Designing a nanobody against a terminase small subunit

The target is the terminase small subunit from Mannheimia, or possibly one domain of it. The binding site spans several helices and adjoining loops, mixing charged, polar and hydrophobic residues.

Target sequence: MPRIRTETLTEKQEAFCIAYLECGNILKAYQSVNTGSMKPHSMRARASEMMNDYRVFNELKQLIRARKAKGERLPKFRKGSLMAEWLESNNLKNDP

Starting nanobody: EVQLVESGGGLVRAGGSLRLSCAASLRSPSLYISFSGWFRQDPGKEREFVAAISEESDSTSYPDSVKGRFTISKDNARNAVYLQMNNLKPEDTAVYYCAVNVDETYELDPKYYWGQGTQVTVSS

Backbone model:
Amino acid sequence: MPRIRTETLTEKQEAFCIAYLECGNILKAYQSVNTGSMKPHSMRARASEMMNDYRVFNELKQLIRARKAKGERLPKFRKGSLMAEWLESNNLKNDP
Amino acid sequence: EVQLVESGGGLVRAGGSLRLSCAASLRSPSLYISFSGWFRQDPGKEREFVAAISEESDSTSYPDSVKGRFTISKDNARNAVYLQMNNLKPEDTAVYYCAVNVDETYELDPKYYWGQGTQVTVSS
Repeated sequence: MPRIRTETLTEKQEAFCIAYLECGNILKAYQSVNTGSMKPHSMRARASEMMNDYRVFNELKQLIRARKAKGERLPKFRKGSLMAEWLESNNLKNDP
Repeated sequence: EVQLVESGGGLVRAGGSLRLSCAASLRSPSLYISFSGWFRQDPGKEREFVAAISEESDSTSYPDSVKGRFTISKDNARNAVYLQMNNLKPEDTAVYYCAVNVDETYELDPKYYWGQGTQVTVSS
């Protein structure tokens, strides 16, 4: 069954999710999908808005569960970040 | 370090309204809240996203289940965030948690801090 990414996610949001799951850093992931010139303060704010969109976070949860089902490892997320807290609460951290 | 205190929960009949408040205390002038939100949780289930607001852009986000009924707002002078909940339904019964993103540096992802929760019960 194909993955349902489609409700309200844009292509930019989808690309952000993929980039974030590769690097584990919100700002770097947003920078990798942002094609426009932007002041650093605005870049941080837009990256934060992207990560805190519930549709983006729900997509990340689905992608993480799929990666874990395939035995794939996740990048390290900063302790105390939203993703790190969710992984710990759901016992989804990388195995030793 | 951040401390969060939620208030405003309680028992209300279906169709009624409640306003939740969350007051944040930041321990350092170098810390600031970049995003505030509300989550809710029934026993045995994951915390469910309810509302978020960006401190920078004032952009808000809601899932379809509460859109049009709940409104998040903030008072930066008080470091407070509010959730106005209207037309409440029994399905909205849960413990509601305030959460904030706190930034320390530009390059590091923000940390999330959570309150202790406040119970909202909606009776038929």

Numbering is sequential along each chain and follows no antibody scheme. Every structure and every effect on binding here comes from computation rather than experiment. Each variant is built on the running best, initially the starting nanobody, and all mutations are in the binder.

1. What does Tyr106→Arg do in CDR3, where the tyrosine rests against the target's Leu27, Pro40 and Arg44 and hydrogen-bonds to the Pro40 backbone? Predicted affinity falls sharply, and no reliable binding pose emerges. Arginine probably sacrifices ring packing while bringing positive charge near Arg44.

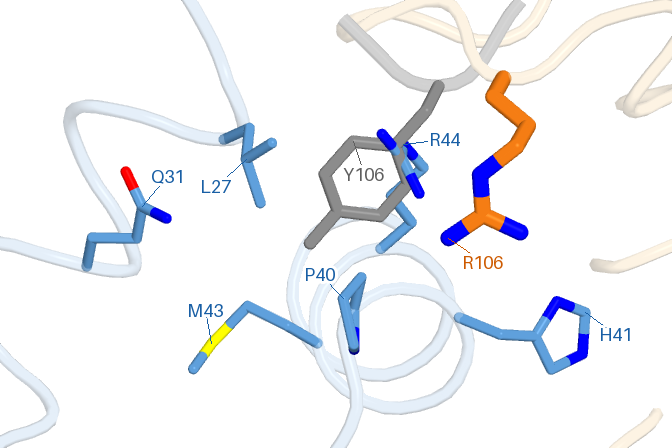
Tyr106→Arg near target Leu27, Pro40 and Arg44, with the old side chain gray, the new one orange and target residues blue. Each close-up shows one of several predicted models, with close polar atoms joined by dashes; only those that persist from model to model count as bonds in the text.

2. How does Tyr106→Gly fare alongside Ser34→Tyr, Ser54→Asn and Lys111→Arg? On the target, Ser34 grazes Ser48, Ser54 meets Glu49, and Lys111 lies against Arg78 and Gly80. Predicted affinity falls, and the pose is uncertain. Losing the Tyr106 ring may contribute, but no mutation is isolated.

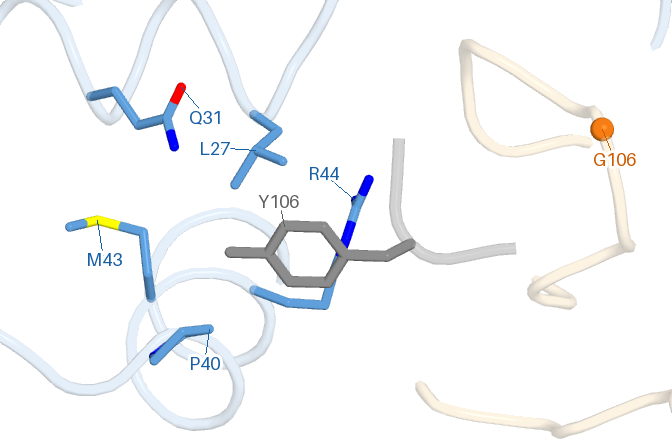
Tyr106→Gly overlaid on the earlier pose, near target Leu27, Pro40 and Arg44.

3. What follows from Phe35→Arg, Glu56→Gly and Tyr112→Leu? Phe35 covers the target's Ser48, Glu49 and Asn52, Glu56 hydrogen-bonds to its His41, and Tyr112 bonds to its Asn52 while touching Leu82. The result is a large fall in predicted affinity. The binder cannot be placed with confidence, perhaps because two aromatic contacts disappear together.

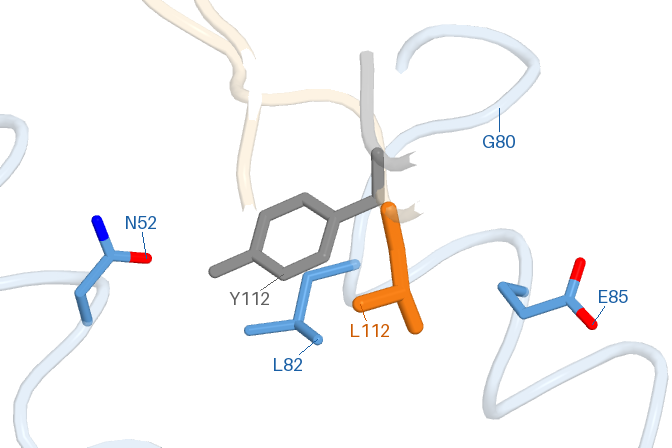
Tyr112→Leu beside target Asn52, Gly80 and Leu82.

4. Do Glu56→Tyr and Tyr112→Arg suit those same surroundings when joined by Ser59→His, at a serine that skims the target's Glu49? Predicted affinity falls steeply, leaving no dependable pose. Arginine may be a poor substitute for a ring beside the target's hydrophobic Leu82.

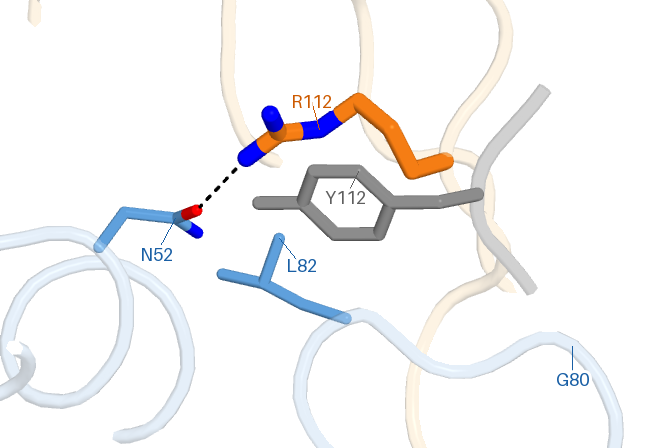
Tyr112→Arg beside target Asn52, Gly80 and Leu82.

5. What if the two lightly engaged serines change through Ser34→Asn and Ser59→Ile, while Tyr106→Phe alters the ring beside the target's Pro40? Predicted affinity drops far below the running best, and the new contacts are unresolved. Phenylalanine lacks the hydroxyl that likely bonds to the Pro40 backbone, though either serine mutation could also be responsible.

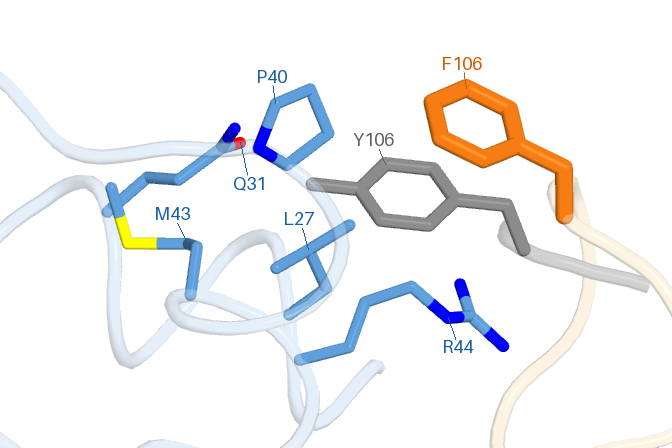
Tyr106→Phe near target Leu27, Pro40 and Arg44.

6. How do Ser61→Arg, Asp109→Asn, Pro110→Arg and Tyr112→Trp work together? Asp109 hydrogen-bonds to the target's Asn25 and Ile26 backbone, and Tyr112 to its Asn52. Ser61 only brushes target Tyr54, as Pro110 does Arg44 and Arg78. Predicted affinity falls heavily, without a trustworthy pose. Placing Arg110 near two target arginines is one plausible cost.

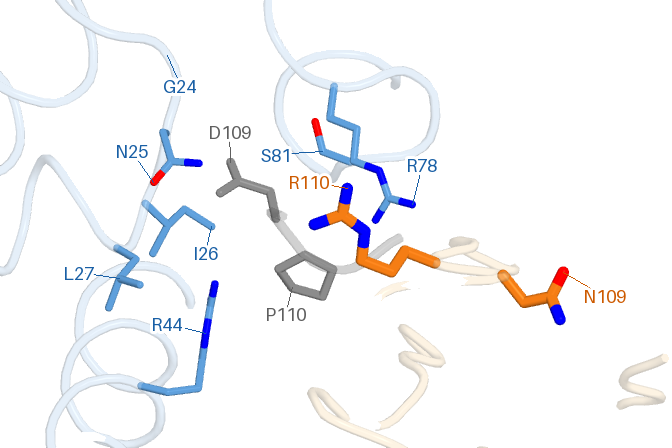
Asp109→Asn and Pro110→Arg overlaid on the earlier pose, near target Asn25, Ile26, Arg44 and Arg78.

7. What comes of Ser34→Gly, Ser59→Ala, Glu107→Asp and Tyr112→Lys? Besides the serines and tyrosine already met, this changes a glutamate whose backbone bonds to the target's Asn25. Predicted affinity falls. The geometry is unclear, but removing the ring from target Leu82 may again matter.

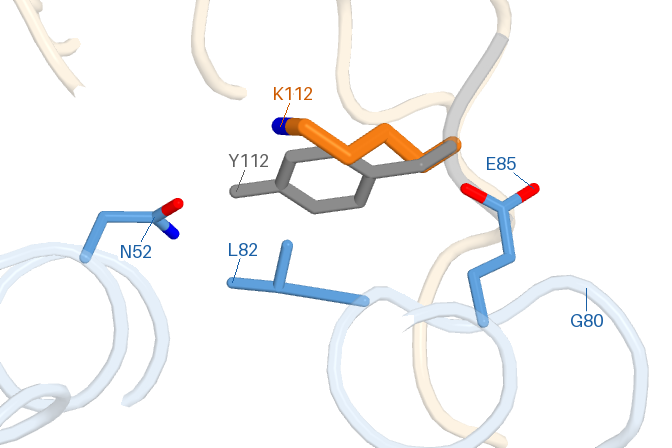
Tyr112→Lys beside target Asn52, Gly80 and Leu82.

8. What about Glu56→Gln, Tyr106→Phe, Leu108→Gly and Asp109→Ala, at residues touching the target's His41, Pro40, Arg78 and Asn25, respectively? There is a fall in predicted affinity, with no convincing pose. Lost side-chain hydrogen bonds at binder positions 106 and 109 could contribute.

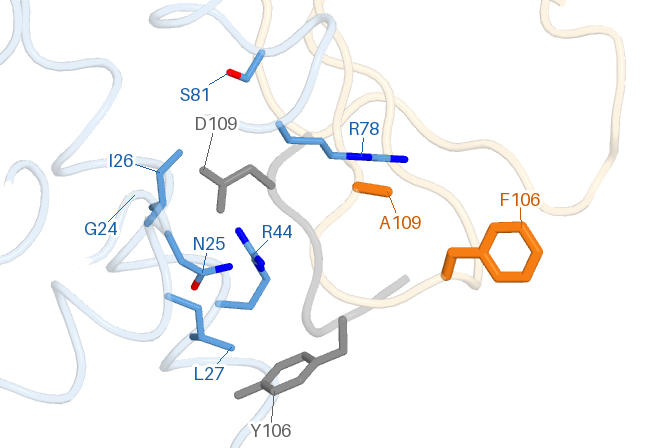
Asp109→Ala and Tyr106→Phe overlaid on the earlier pose, near target Asn25, Ile26, Leu27 and Arg44.

9. How does the binder respond to Ser34→Leu and Phe35→Thr, both beside the target's Ser48, plus Lys111→Tyr beside its Arg78? Predicted affinity rises, and this variant becomes the running best. Leu34 nestles against target Arg44, Ala45 and Ser48, Thr35 hydrogen-bonds to Ser48, and Tyr111 lies along Arg78. The binder's framework residues Phe39 and Phe49 gain contacts, while Tyr106 leaves target Leu27. Added packing and relief of charge repulsion are likely reasons, although their shares cannot be separated.

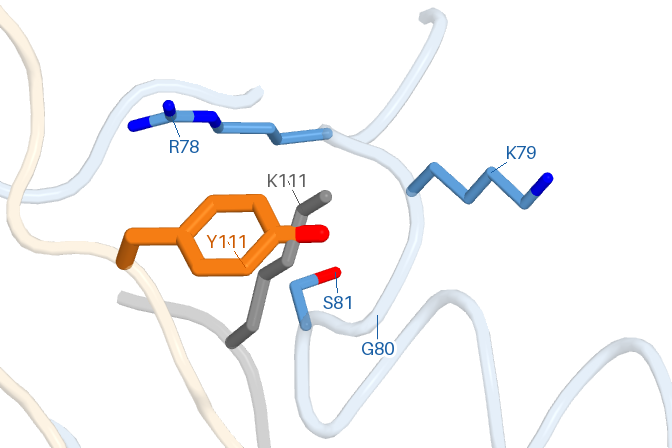
Lys111→Tyr beside target Arg78 and Gly80.

10. What do Tyr32→Glu, Ser54→Gly, Ser59→Arg and Leu108→Asp do on this new background? Tyr32 has no stable partner, both serines lie by the target's Glu49, and Leu108 now only grazes its Leu27 and Arg78. Predicted affinity rises, so all four are carried forward. Glu32 hydrogen-bonds to target His41 and the Asp108 backbone to target Arg44, while Gly54 and Arg59 scarcely reach Glu49. Thr35 also gains a bond to target Asn52. Together, the mutations may better match the site's polarity.

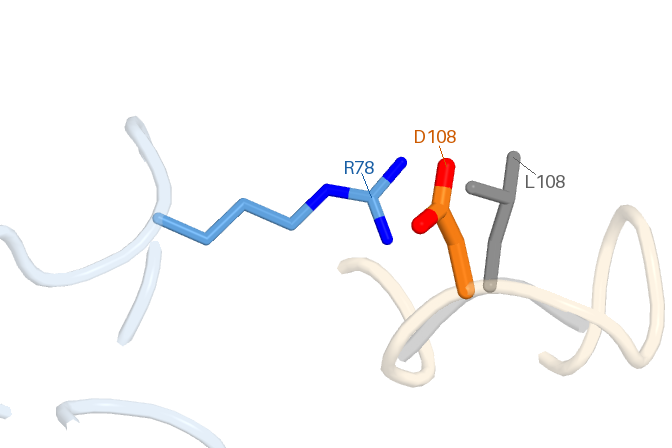
Leu108→Asp near target Arg78.

11. What is the effect of Asn101→Pro, Tyr106→Gly and Asp109→Glu? Asn101 hydrogen-bonds to the target's Ser48, Tyr106 leans on its Arg44, and Asp109 holds its Asn25 to Leu27 stretch. Predicted affinity is essentially unchanged, and the running best stays. Pro101 loses that bond and Gly106 disengages, but Glu109 bonds to target Tyr20 and the Ile26 backbone. Gains may offset losses, and the Tyr106 ring appears dispensable in this combination.

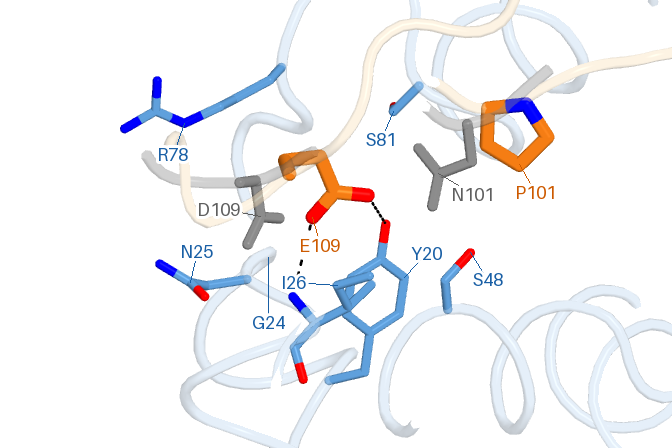
Asp109→Glu and Asn101→Pro near target Tyr20, Ile26 and Ser48.

12. Where do Ser61→Lys, Asn101→Val, Tyr106→Asp and Tyr112→Ala lead? Ser61 now touches the target's Asp53 and bonds to its Tyr54 backbone, while the other three meet its Ser48, Arg44 and Asn52, respectively. Predicted affinity falls a long way, and the pose becomes uncertain. Removing several hydrogen-bonding groups and two rings probably costs too much.

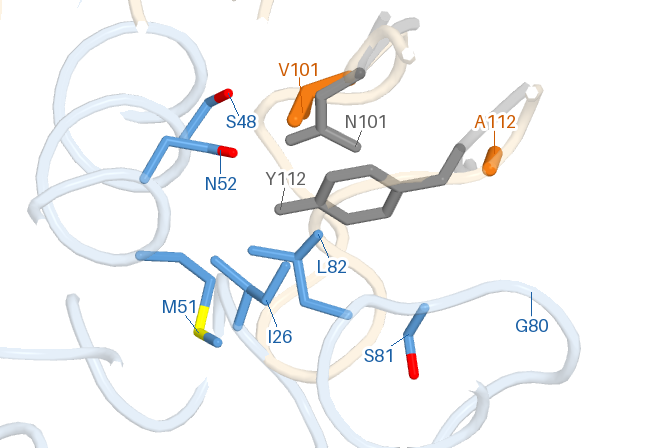
Tyr112→Ala and Asn101→Val overlaid on the earlier pose, near target Ser48, Asn52 and Leu82.

13. What happens with Thr105→Pro alone, at a CDR3 residue with no lasting target contact? Predicted affinity rises sharply, giving a new running best. Pro105 has no steady partner either, so direct contact does not explain the gain. Elsewhere, Asp108 forms a salt bridge with target Arg78 and moves its backbone bond from Arg44 to Asn25, while Phe39 reaches target Phe57. Proline restricts the backbone and may hold the loop in a favorable shape.

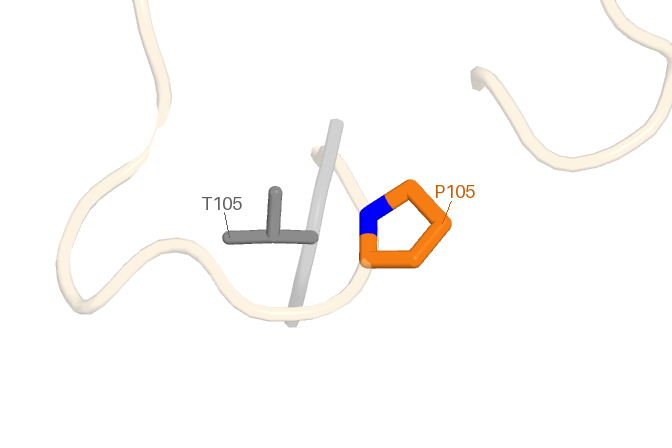
Thr105→Pro, with no target residue close enough to draw.

14. How does Tyr112→Ser fare by itself, where the tyrosine contacts the target's Ile26, Ser81 and Leu82 and hydrogen-bonds to Asn52? The fall in predicted affinity is large. Serine retains only the Ser81 contact, and the binder's Glu46 and Arg47 lose contacts with target Trp86, Ser89 and Asn90. Serine keeps a hydroxyl but seems too short to span this surface.

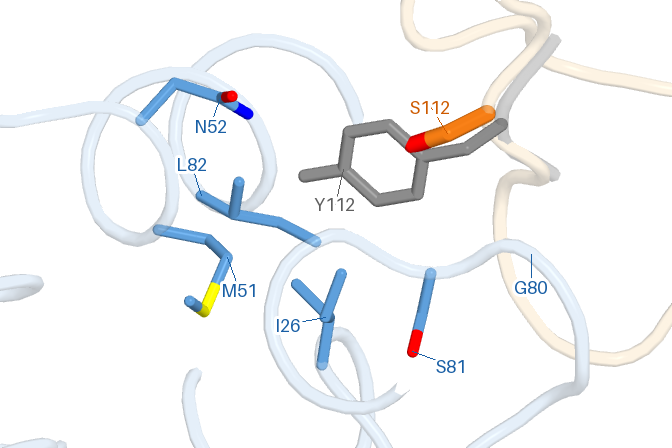
Tyr112→Ser among target Ile26, Asn52, Ser81 and Leu82.

15. What does Ser61→Phe do, where serine touches the target's Asp53 and bonds to its Tyr54 backbone? Predicted affinity falls. Phe61 still meets Asp53 but cannot make the hydrogen bond, and the binder's Phe39 and Phe49 lose target Phe57 and Asp53, respectively. A small polar side chain probably fits better here.

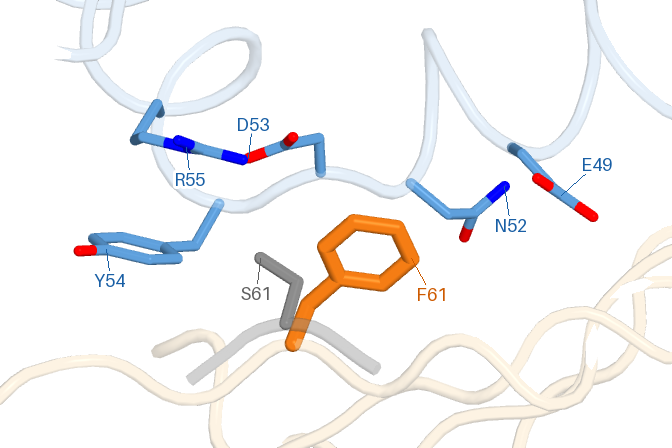
Ser61→Phe beside target Asp53 and Tyr54.

16. What results from Ser61→Ala, Asn101→Ser, Pro110→Glu and Tyr112→Phe, at residues contacting the target's Tyr54, Ser48, Leu27 and Asn52, respectively? Predicted affinity falls steeply. Ser101 and Glu110 now bond to target Asn52, but Phe112 loses that bond despite keeping Ser81 and Leu82, and Ala61 loses its bond to Tyr54. Framework links to target Glu85, Ser89 and Asn90 also vanish. The missing hydroxyls at binder positions 61 and 112 may contribute, though neither is tested alone here.

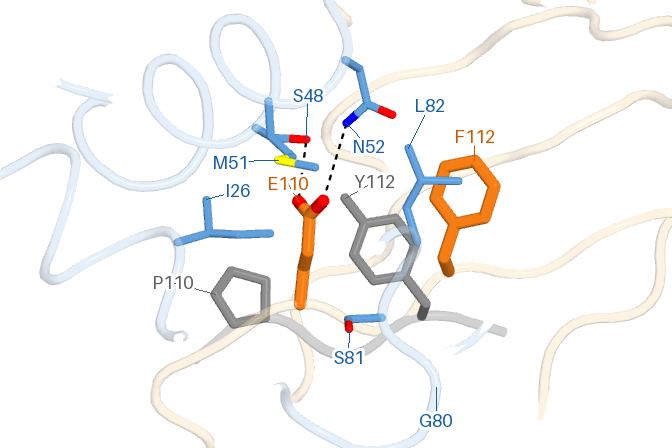
Tyr112→Phe and Pro110→Glu near target Ile26, Ser48, Asn52 and Leu82.

The best design overall is variant 13, with a confidently modelled interface and predicted affinity far above the start. It carries Tyr32→Glu, Ser34→Leu, Phe35→Thr, Ser54→Gly, Ser59→Arg, Thr105→Pro, Leu108→Asp and Lys111→Tyr.

Final sequence: EVQLVESGGGLVRAGGSLRLSCAASLRSPSLEILTSGWFRQDPGKEREFVAAIGEESDRTSYPDSVKGRFTISKDNARNAVYLQMNNLKPEDTAVYYCAVNVDEPYEDDPYYYWGQGTQVTVSS

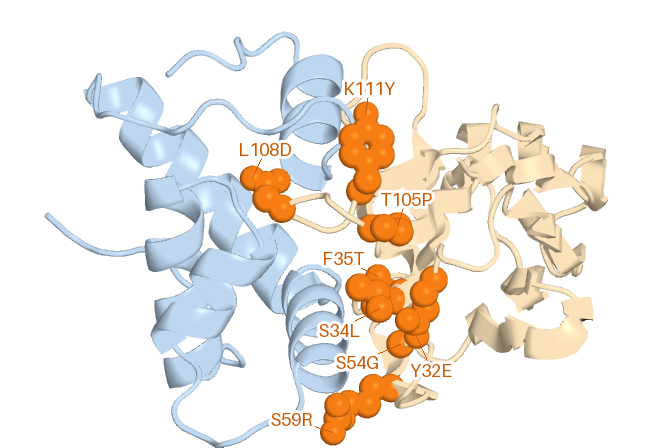
The final complex, with the target pale blue, the binder pale orange and side chains that differ from the start as orange spheres.

The predictions favor three binder residues most directly, each supported by a single mutation: Tyr112, whose ring and hydroxyl span target Leu82 and Asn52; small, polar Ser61 at the target's Tyr54 backbone; and Pro105, which probably shapes CDR3.

Combined mutations also favor hydrophobic Leu34 and polar Thr35 around target Ser48, acidic Glu32 by target His41, and basic Arg59 by target Glu49. Acidic Asp108 and neutral, aromatic Tyr111 suit the target's Arg78. In the final model, Asp109 holds the target backbone at Ile26 and Leu27. The framework contributes too, with Phe39 and Phe49 against target Phe57, and Glu46 paired with target Lys61 and Arg65.

The predictions argue against replacing Tyr112, putting bulk at binder position 61, or adding positive charge near the target's Arg44 and Arg78.